Improving a minibinder against a polymerase beta nucleotidyltransferase domain protein

The target was a polymerase beta nucleotidyltransferase domain-containing protein, or possibly one domain of it, from unclassified Candidatus Aminicenantes.

Target sequence: MKKEIIKKIQEHLSLRKEILFAYLYGSFLEGKDFKDIDVGIYLDEEKLTRIDSIDYEITLSLSLQKEIKIPFDVKIINLAPLSFKYHVTLGYLLFCRDEAKREEFLCHTWMLYFDFLPAAKNYLKEVLYD

The starting minibinder, 89 residues long: SEELEELLEVIKEVVEKIDDKDVTDEELEEAAKELKEAAEEYAENQDDILAERFSEPFKIYKAMKRKTGNVKAALALWAVMVLIVIQNQ

Co-folded model of the target and the binder:
Amino acid sequence: MKKEIIKKIQEHLSLRKEILFAYLYGSFLEGKDFKDIDVGIYLDEEKLTRIDSIDYEITLSLSLQKEIKIPFDVKIINLAPLSFKYHVTLGYLLFCRDEAKREEFLCHTWMLYFDFLPAAKNYLKEVLYD
Amino acid sequence: SEELEELLEVIKEVVEKIDDKDVTDEELEEAAKELKEAAEEYAENQDDILAERFSEPFKIYKAMKRKTGNVKAALALWAVMVLIVIQNQ
């Protein structure tokens, strides 16, 4: 059932050429009780400057809900706060049509969030040895 | 699981290598190879969704190493990403 829902999400989103890549995240992904399905999307930058982001998010959420019969919470991640970008990109990649852009986004997000080697080292030690 | 325990031990070895002031890039690259193998072994024993989430950390490791030239930092970040994916299970 979960795999079938994910396939429908992938198919729905992949028809929208302005979406360069998308992630599934949140409680639905983690196998917990959930009220809605959380999806983060990265839009083509030219398209982003020409839309109302809130309207786009709501309209896409409702379109997904109509097809899949589960509430959705779609968020555009291009300019989201760093901690949110980090959280979303830990999720499951739904699809990608521009790998170079996605690599750029991931590298930038994760490098900034962990502040490079010292923060990464401290995290590893705290989790592994405590 | 046995595969998870092995992966966690490899991650501990990575931490030891990045703390070693005398470590060479060759030793770090060997640790990276061991991490890749252990992560792949663990992923083969998981559902497809989890298995696919493990491919991203390795891709980011390669990109980070290329962009910064810092093998130690790239390896540390990869290990962090792998551990976070495990912990969110």

The site was largely helical. It ran from the target's strand residue Y92, past R102 and W110, through a loop bearing F114 and F116, to a helix carrying Y123, L124 and L128. Binder helices 1, 3 and 4 faced it. All structures and effects described here came from computation and had no experimental confirmation.

Each variant was made from the working design, the best so far, and compared with it. Replacements always refer to the binder.

(1) With E56I, A63I and L77M, the variant was predicted to associate less readily than the working design. Binder E56 had formed a salt bridge with target R102, A63 had grazed E103 and C107, and L77 had packed against W110 and F114. Isoleucine cannot pair with a charge, but the variant could not be placed reliably on the target, so the cause stayed uncertain.

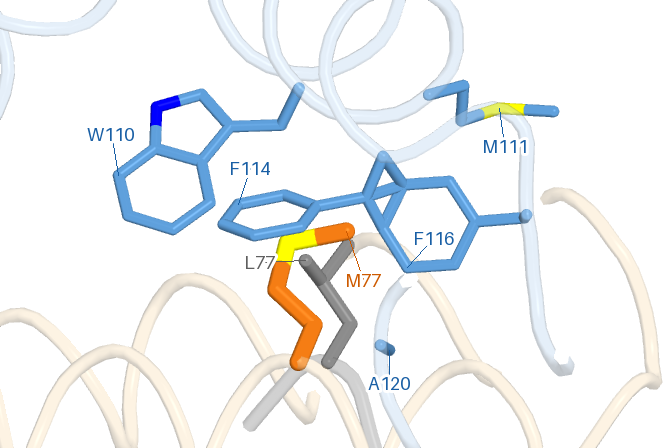
L77M near target W110 and F114, with the old side chain gray, the new one orange and target residues blue. Throughout, dashed lines are the polar contacts of just the one model drawn; a bond that most other predictions lack is treated as absent in the text.

(2) The I49E and A73K variant was expected to bind less avidly. Binder I49 had rested on target K2, I6 and Y92, and A73 on F116. Both replacements put charges at nonpolar contacts, a plausible cost, although no dependable model of the complex emerged.

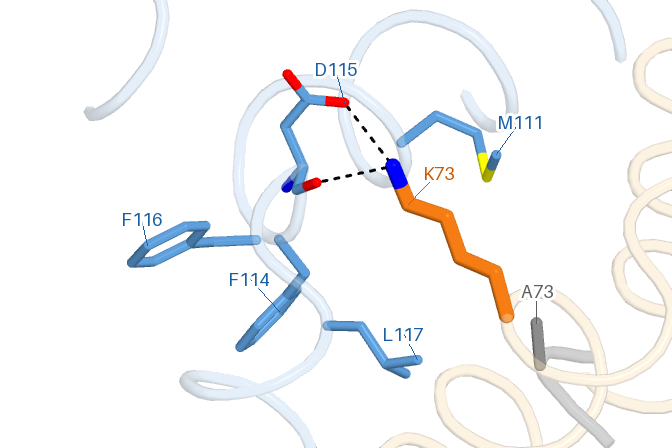
A73K near target F116 and L117.

(3) Against the working design, L8K, K67I and I84M left predicted binding about unchanged, and were not kept. Binder K8 and I67 firmed up marginal contacts with target L128 and C107, respectively, while M84 retained the isoleucine's partners, Y86, L90, F114 and Y123. Losses elsewhere, including the hydrogen bond from binder Q87 to Y123, may have offset any gain.

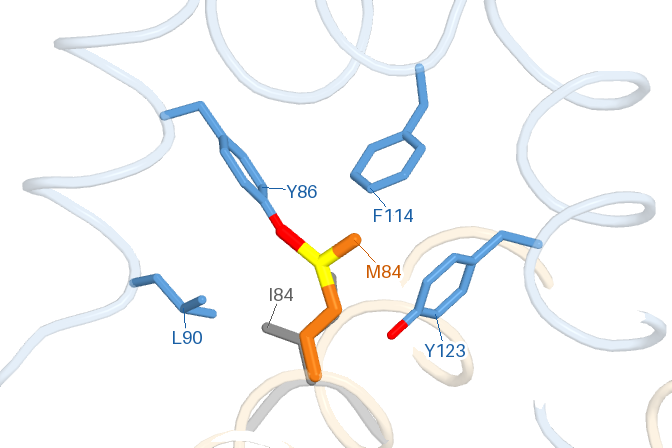
I84M among target Y86, L90, F114 and Y123.

(4) The Q89N variant was predicted to associate as readily as the working design, and was set aside. The binder's terminal glutamine had only brushed target E30, and the shorter asparagine found no steady partner. Little seemed to depend on that contact.

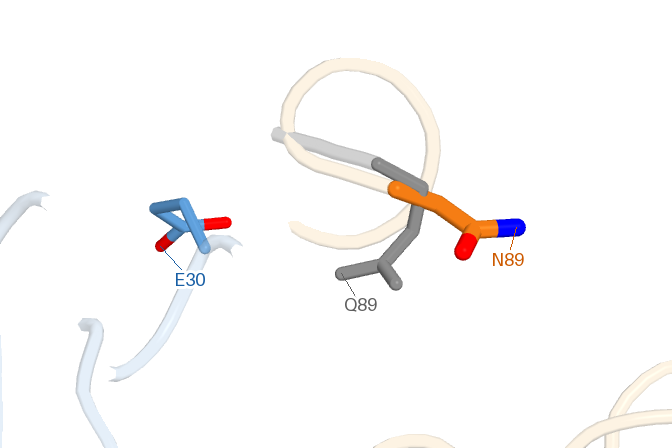
Q89N near target E30.

(5) The I18L and R53Q variant was expected to bind less avidly. Binder I18 had leaned on target K121. Binder R53 had formed a salt bridge with E30, hydrogen-bonded to the L90 backbone and packed against G91 and Y92. Glutamine lacks arginine's charge and reach, but without a trustworthy bound structure this explanation remained tentative.

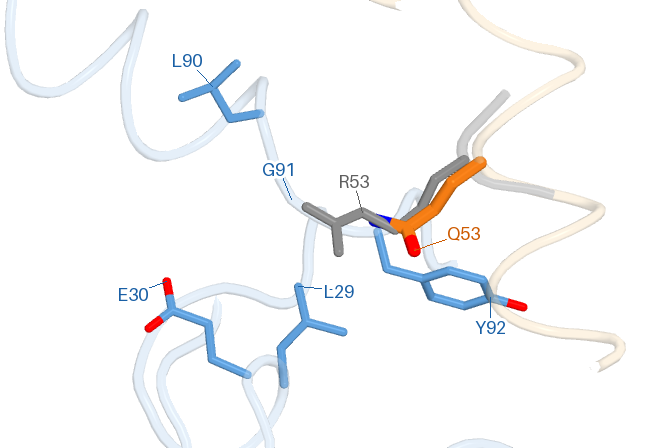
R53Q near target E30, L90 and Y92.

(6) D19K left predicted binding much the same, and was not adopted. Binder D19 had formed salt bridges with target K121 and K125, whereas the lysine made no lasting contact. These pairs apparently contributed little, as often happens when water competes for surface charges.

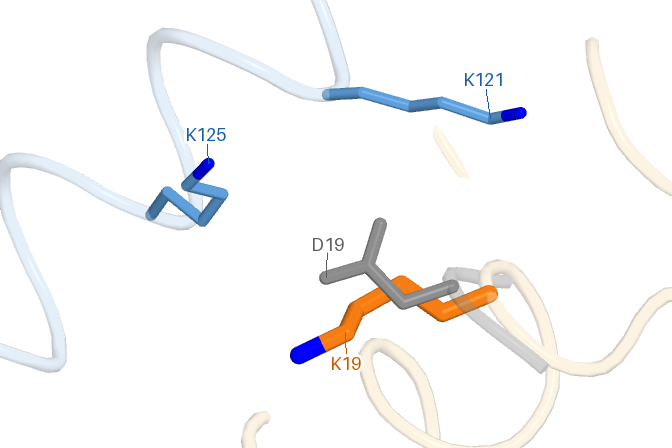
D19K near target K121 and K125.

(7) The M81F variant was predicted to associate far more readily, and became the working design. The binder's methionine had touched target W110 alone, while phenylalanine reached both W110 and L90. Binder P57 also gained contact with W110, although some packing on F114 and F116 was lost. The broad, rigid ring probably filled this hydrophobic space better.

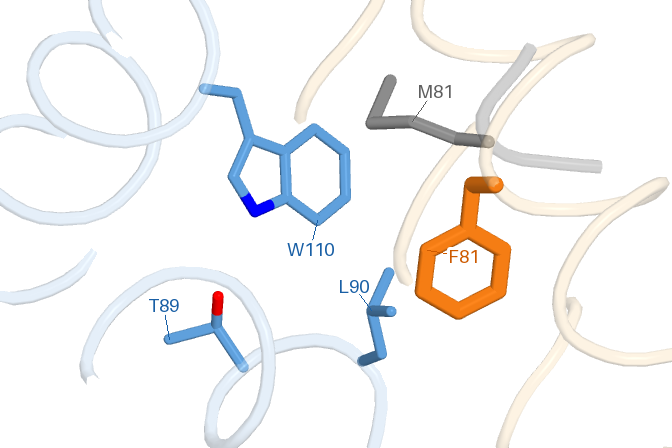
M81F beside target L90 and W110.

(8) The M64I variant was predicted to bind more avidly, and was carried forward. On binder helix 3, methionine had by now been touching target C107, W110 and M111; isoleucine kept C107 and M111. Binder T68, N70 and A73 gained packing on F116, suggesting that the more compact side chain let this region settle against the target loop.

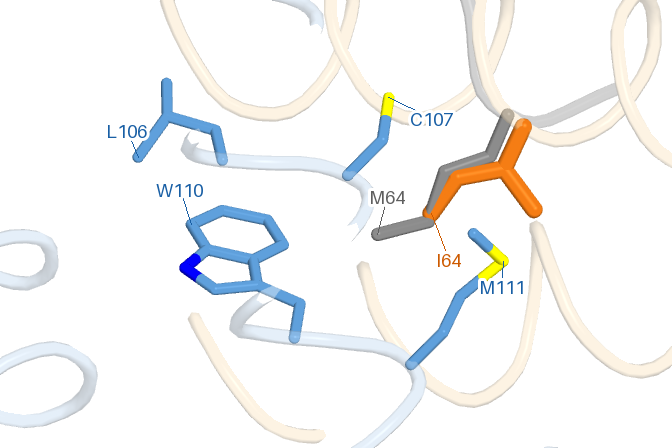
M64I beside target C107, W110 and M111.

(9) Against the working design, I49M and I60H were predicted to give a much poorer binder. Binder M49 kept target K2, I6 and Y92 and added K3, while H60 kept L106 and W110. These similar contacts did not explain the drop, though polar histidine may have suited its hydrophobic neighbors poorly.

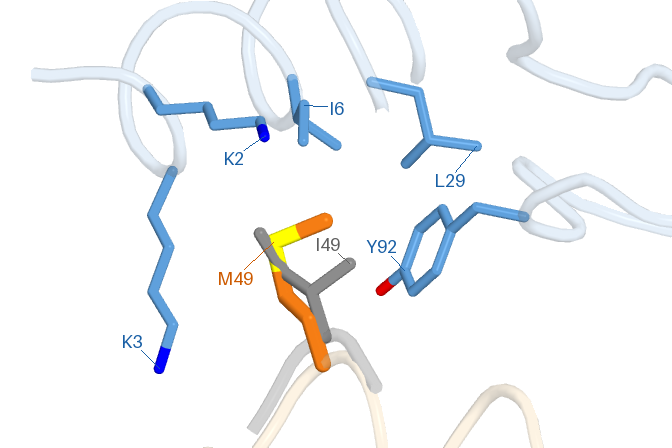
I49M near target K2, K3, I6 and Y92.

(10) With R53I, N70W and A73V, the variant was predicted to associate far less readily. Binder I53 still touched target G91 and Y92, but lost L29, the E30 salt bridge and the hydrogen bond to L90. In the binder's loop, W70 added target M111 to its F116 contact, while V73 lost F116 and scarcely reached L117. Removing the arginine's polar bonds was one plausible cause among several.

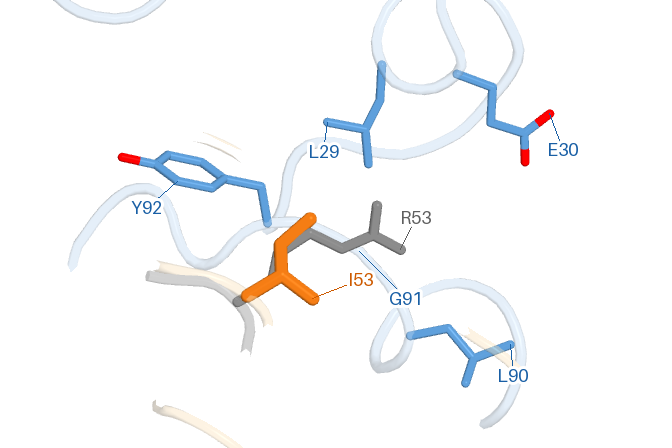
R53I near target E30, L90 and Y92.

(11) The E52D variant was expected to bind far less avidly. Like the glutamate, binder D52 packed against target Y92 and hydrogen-bonded to it. Elsewhere, binder P57 lost target W110 and A73 lost L117. Holding Y92 with a shorter side chain may have shifted the binder, but the local contacts did not account for so large an effect.

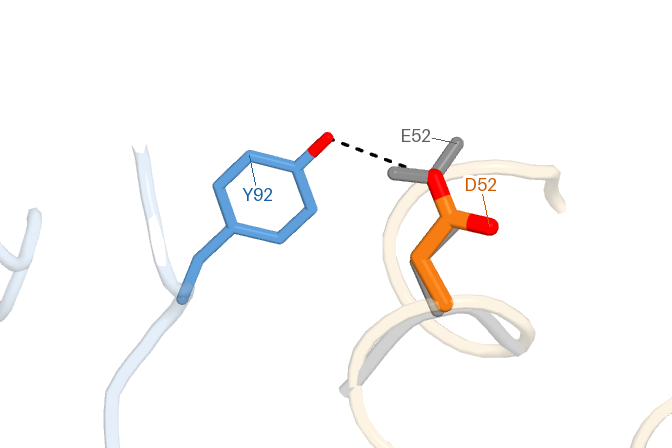
E52D beside target Y92.

(12) Together, A63F, R66Q and L83F were predicted to make a much poorer binder. Binder F63 added target C107 to its E103 contact, but Q66 gave up the arginine's salt bridge with E103. Binder F83 exchanged target L124 for Y123, and Q87 lost its hydrogen bond to Y123. The lost charge pair, crowding by the rings, or both could have been responsible.

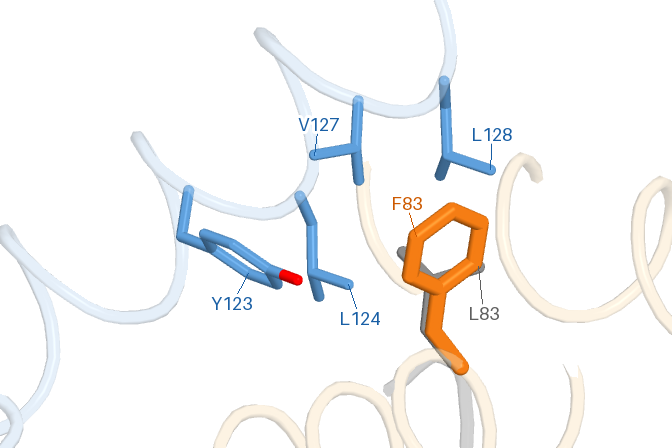
L83F among target Y123, L124, V127 and L128.

(13) The R53K and L77Q variant was predicted to associate far less readily. Despite its positive charge, binder K53 kept only the hydrogen bond to the target's L90 backbone. Binder Q77 retained W110 but lost the leucine's packing on M111 and F114. Lysine seemed an incomplete substitute for arginine, and an amide ill suited to this nonpolar patch, though neither was tested alone.

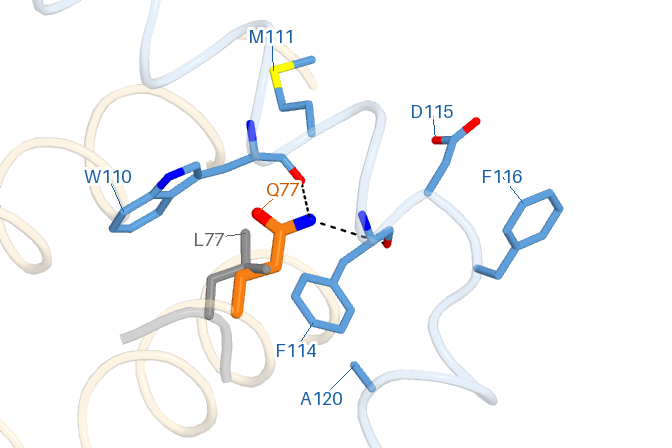
L77Q near target W110, M111 and F114.

(14) The I11K variant was expected to bind far less avidly. On binder helix 1, isoleucine had packed against target L128; lysine instead hydrogen-bonded to the L124 backbone. Binder K12 also lost L128 and Y129, and V15 lost L124. A new polar bond apparently could not repay the disruption of this hydrophobic cluster.

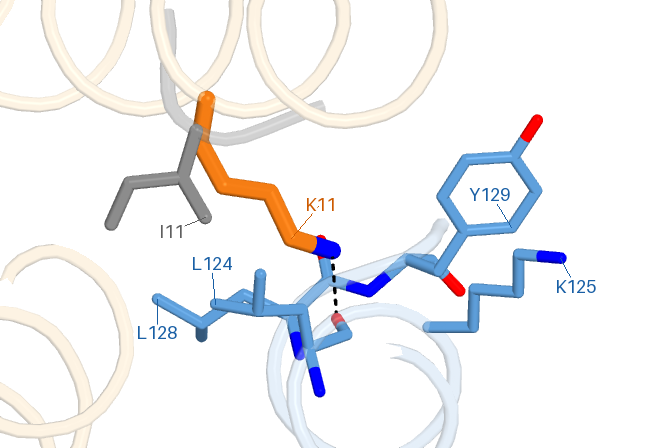
I11K near target L124, L128 and Y129.

(15) Against the working design, A73Y and V80A were predicted to give a better binder, and both were kept. Binder Y73 preserved the alanine's contacts with target F116 and L117, added packing on M111, and hydrogen-bonded to the backbone at M111 and F114. Binder A80 kept F114 but relinquished A120, Y123 and L124. Tyrosine's combination of ring and hydroxyl plausibly suited the loop, although the smaller alanine may also have eased the fit.

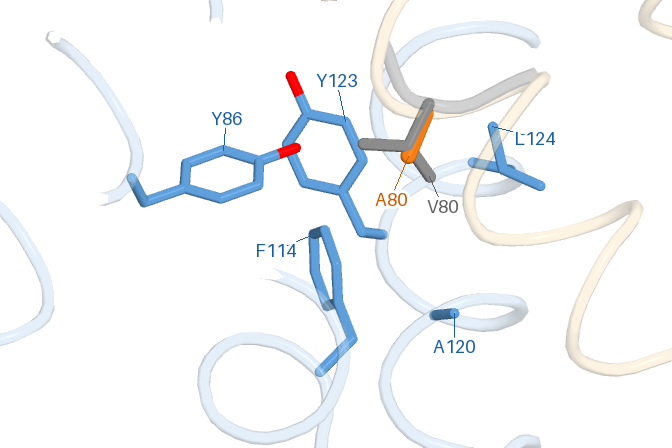
V80A near target F114, A120, Y123 and L124.

(16) With E56D, F81A and I84T, the variant was predicted to associate more readily, and became the working design. Binder D56 kept the salt bridge with target R102, adding a hydrogen bond to Y23 and packing on L106. Binder A81 kept W110 but lost L90, which V85 now touched. Binder T84 retained L90, lost Y86, and hydrogen-bonded to Y123 where isoleucine had packed. Binder E52 lost its hydrogen bond to Y92. The smaller side chains may together have allowed a closer fit, making the earlier phenylalanine dispensable.

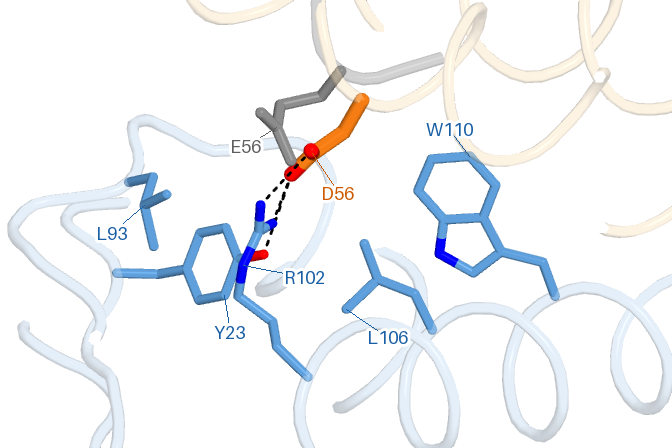
E56D near target Y23, R102 and L106.

This last variant was the best overall, with a confidently modelled interface and far better predicted binding than the start. It carried E56D, M64I, A73Y, V80A, M81A and I84T.

Final sequence: SEELEELLEVIKEVVEKIDDKDVTDEELEEAAKELKEAAEEYAENQDDILAERFSDPFKIYKAIKRKTGNVKYALALWAAAVLTVIQNQ

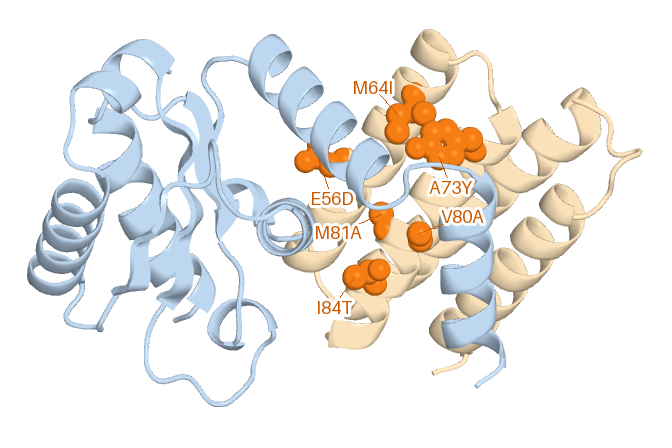
The final complex, with the target pale blue, the binder pale orange and side chains differing from the start shown as orange spheres.

The predictions favored a hydrophobic core with polar bonds at its edges. The clearest evidence, from single replacements, supported binder I11 against target L128, compact I64 against M111, and glutamate over aspartate at 52 beside Y92. Phenylalanine beat methionine at binder position 81, yet alanine served there alongside D56 and T84.

Grouped replacements pointed, less certainly, to nonpolar I60 and L77 around the target's W110, and to binder Y73 along the loop at F116. They also favored binder R53 facing target E30 and L90, D56 facing R102 and Y23, and small A80 and T84 near Y123. Binder positions 19 and 89 appeared tolerant. The predictions generally disfavored putting charged or polar side chains into the hydrophobic patches and giving up R53, while added bulk alone was no assurance of improvement.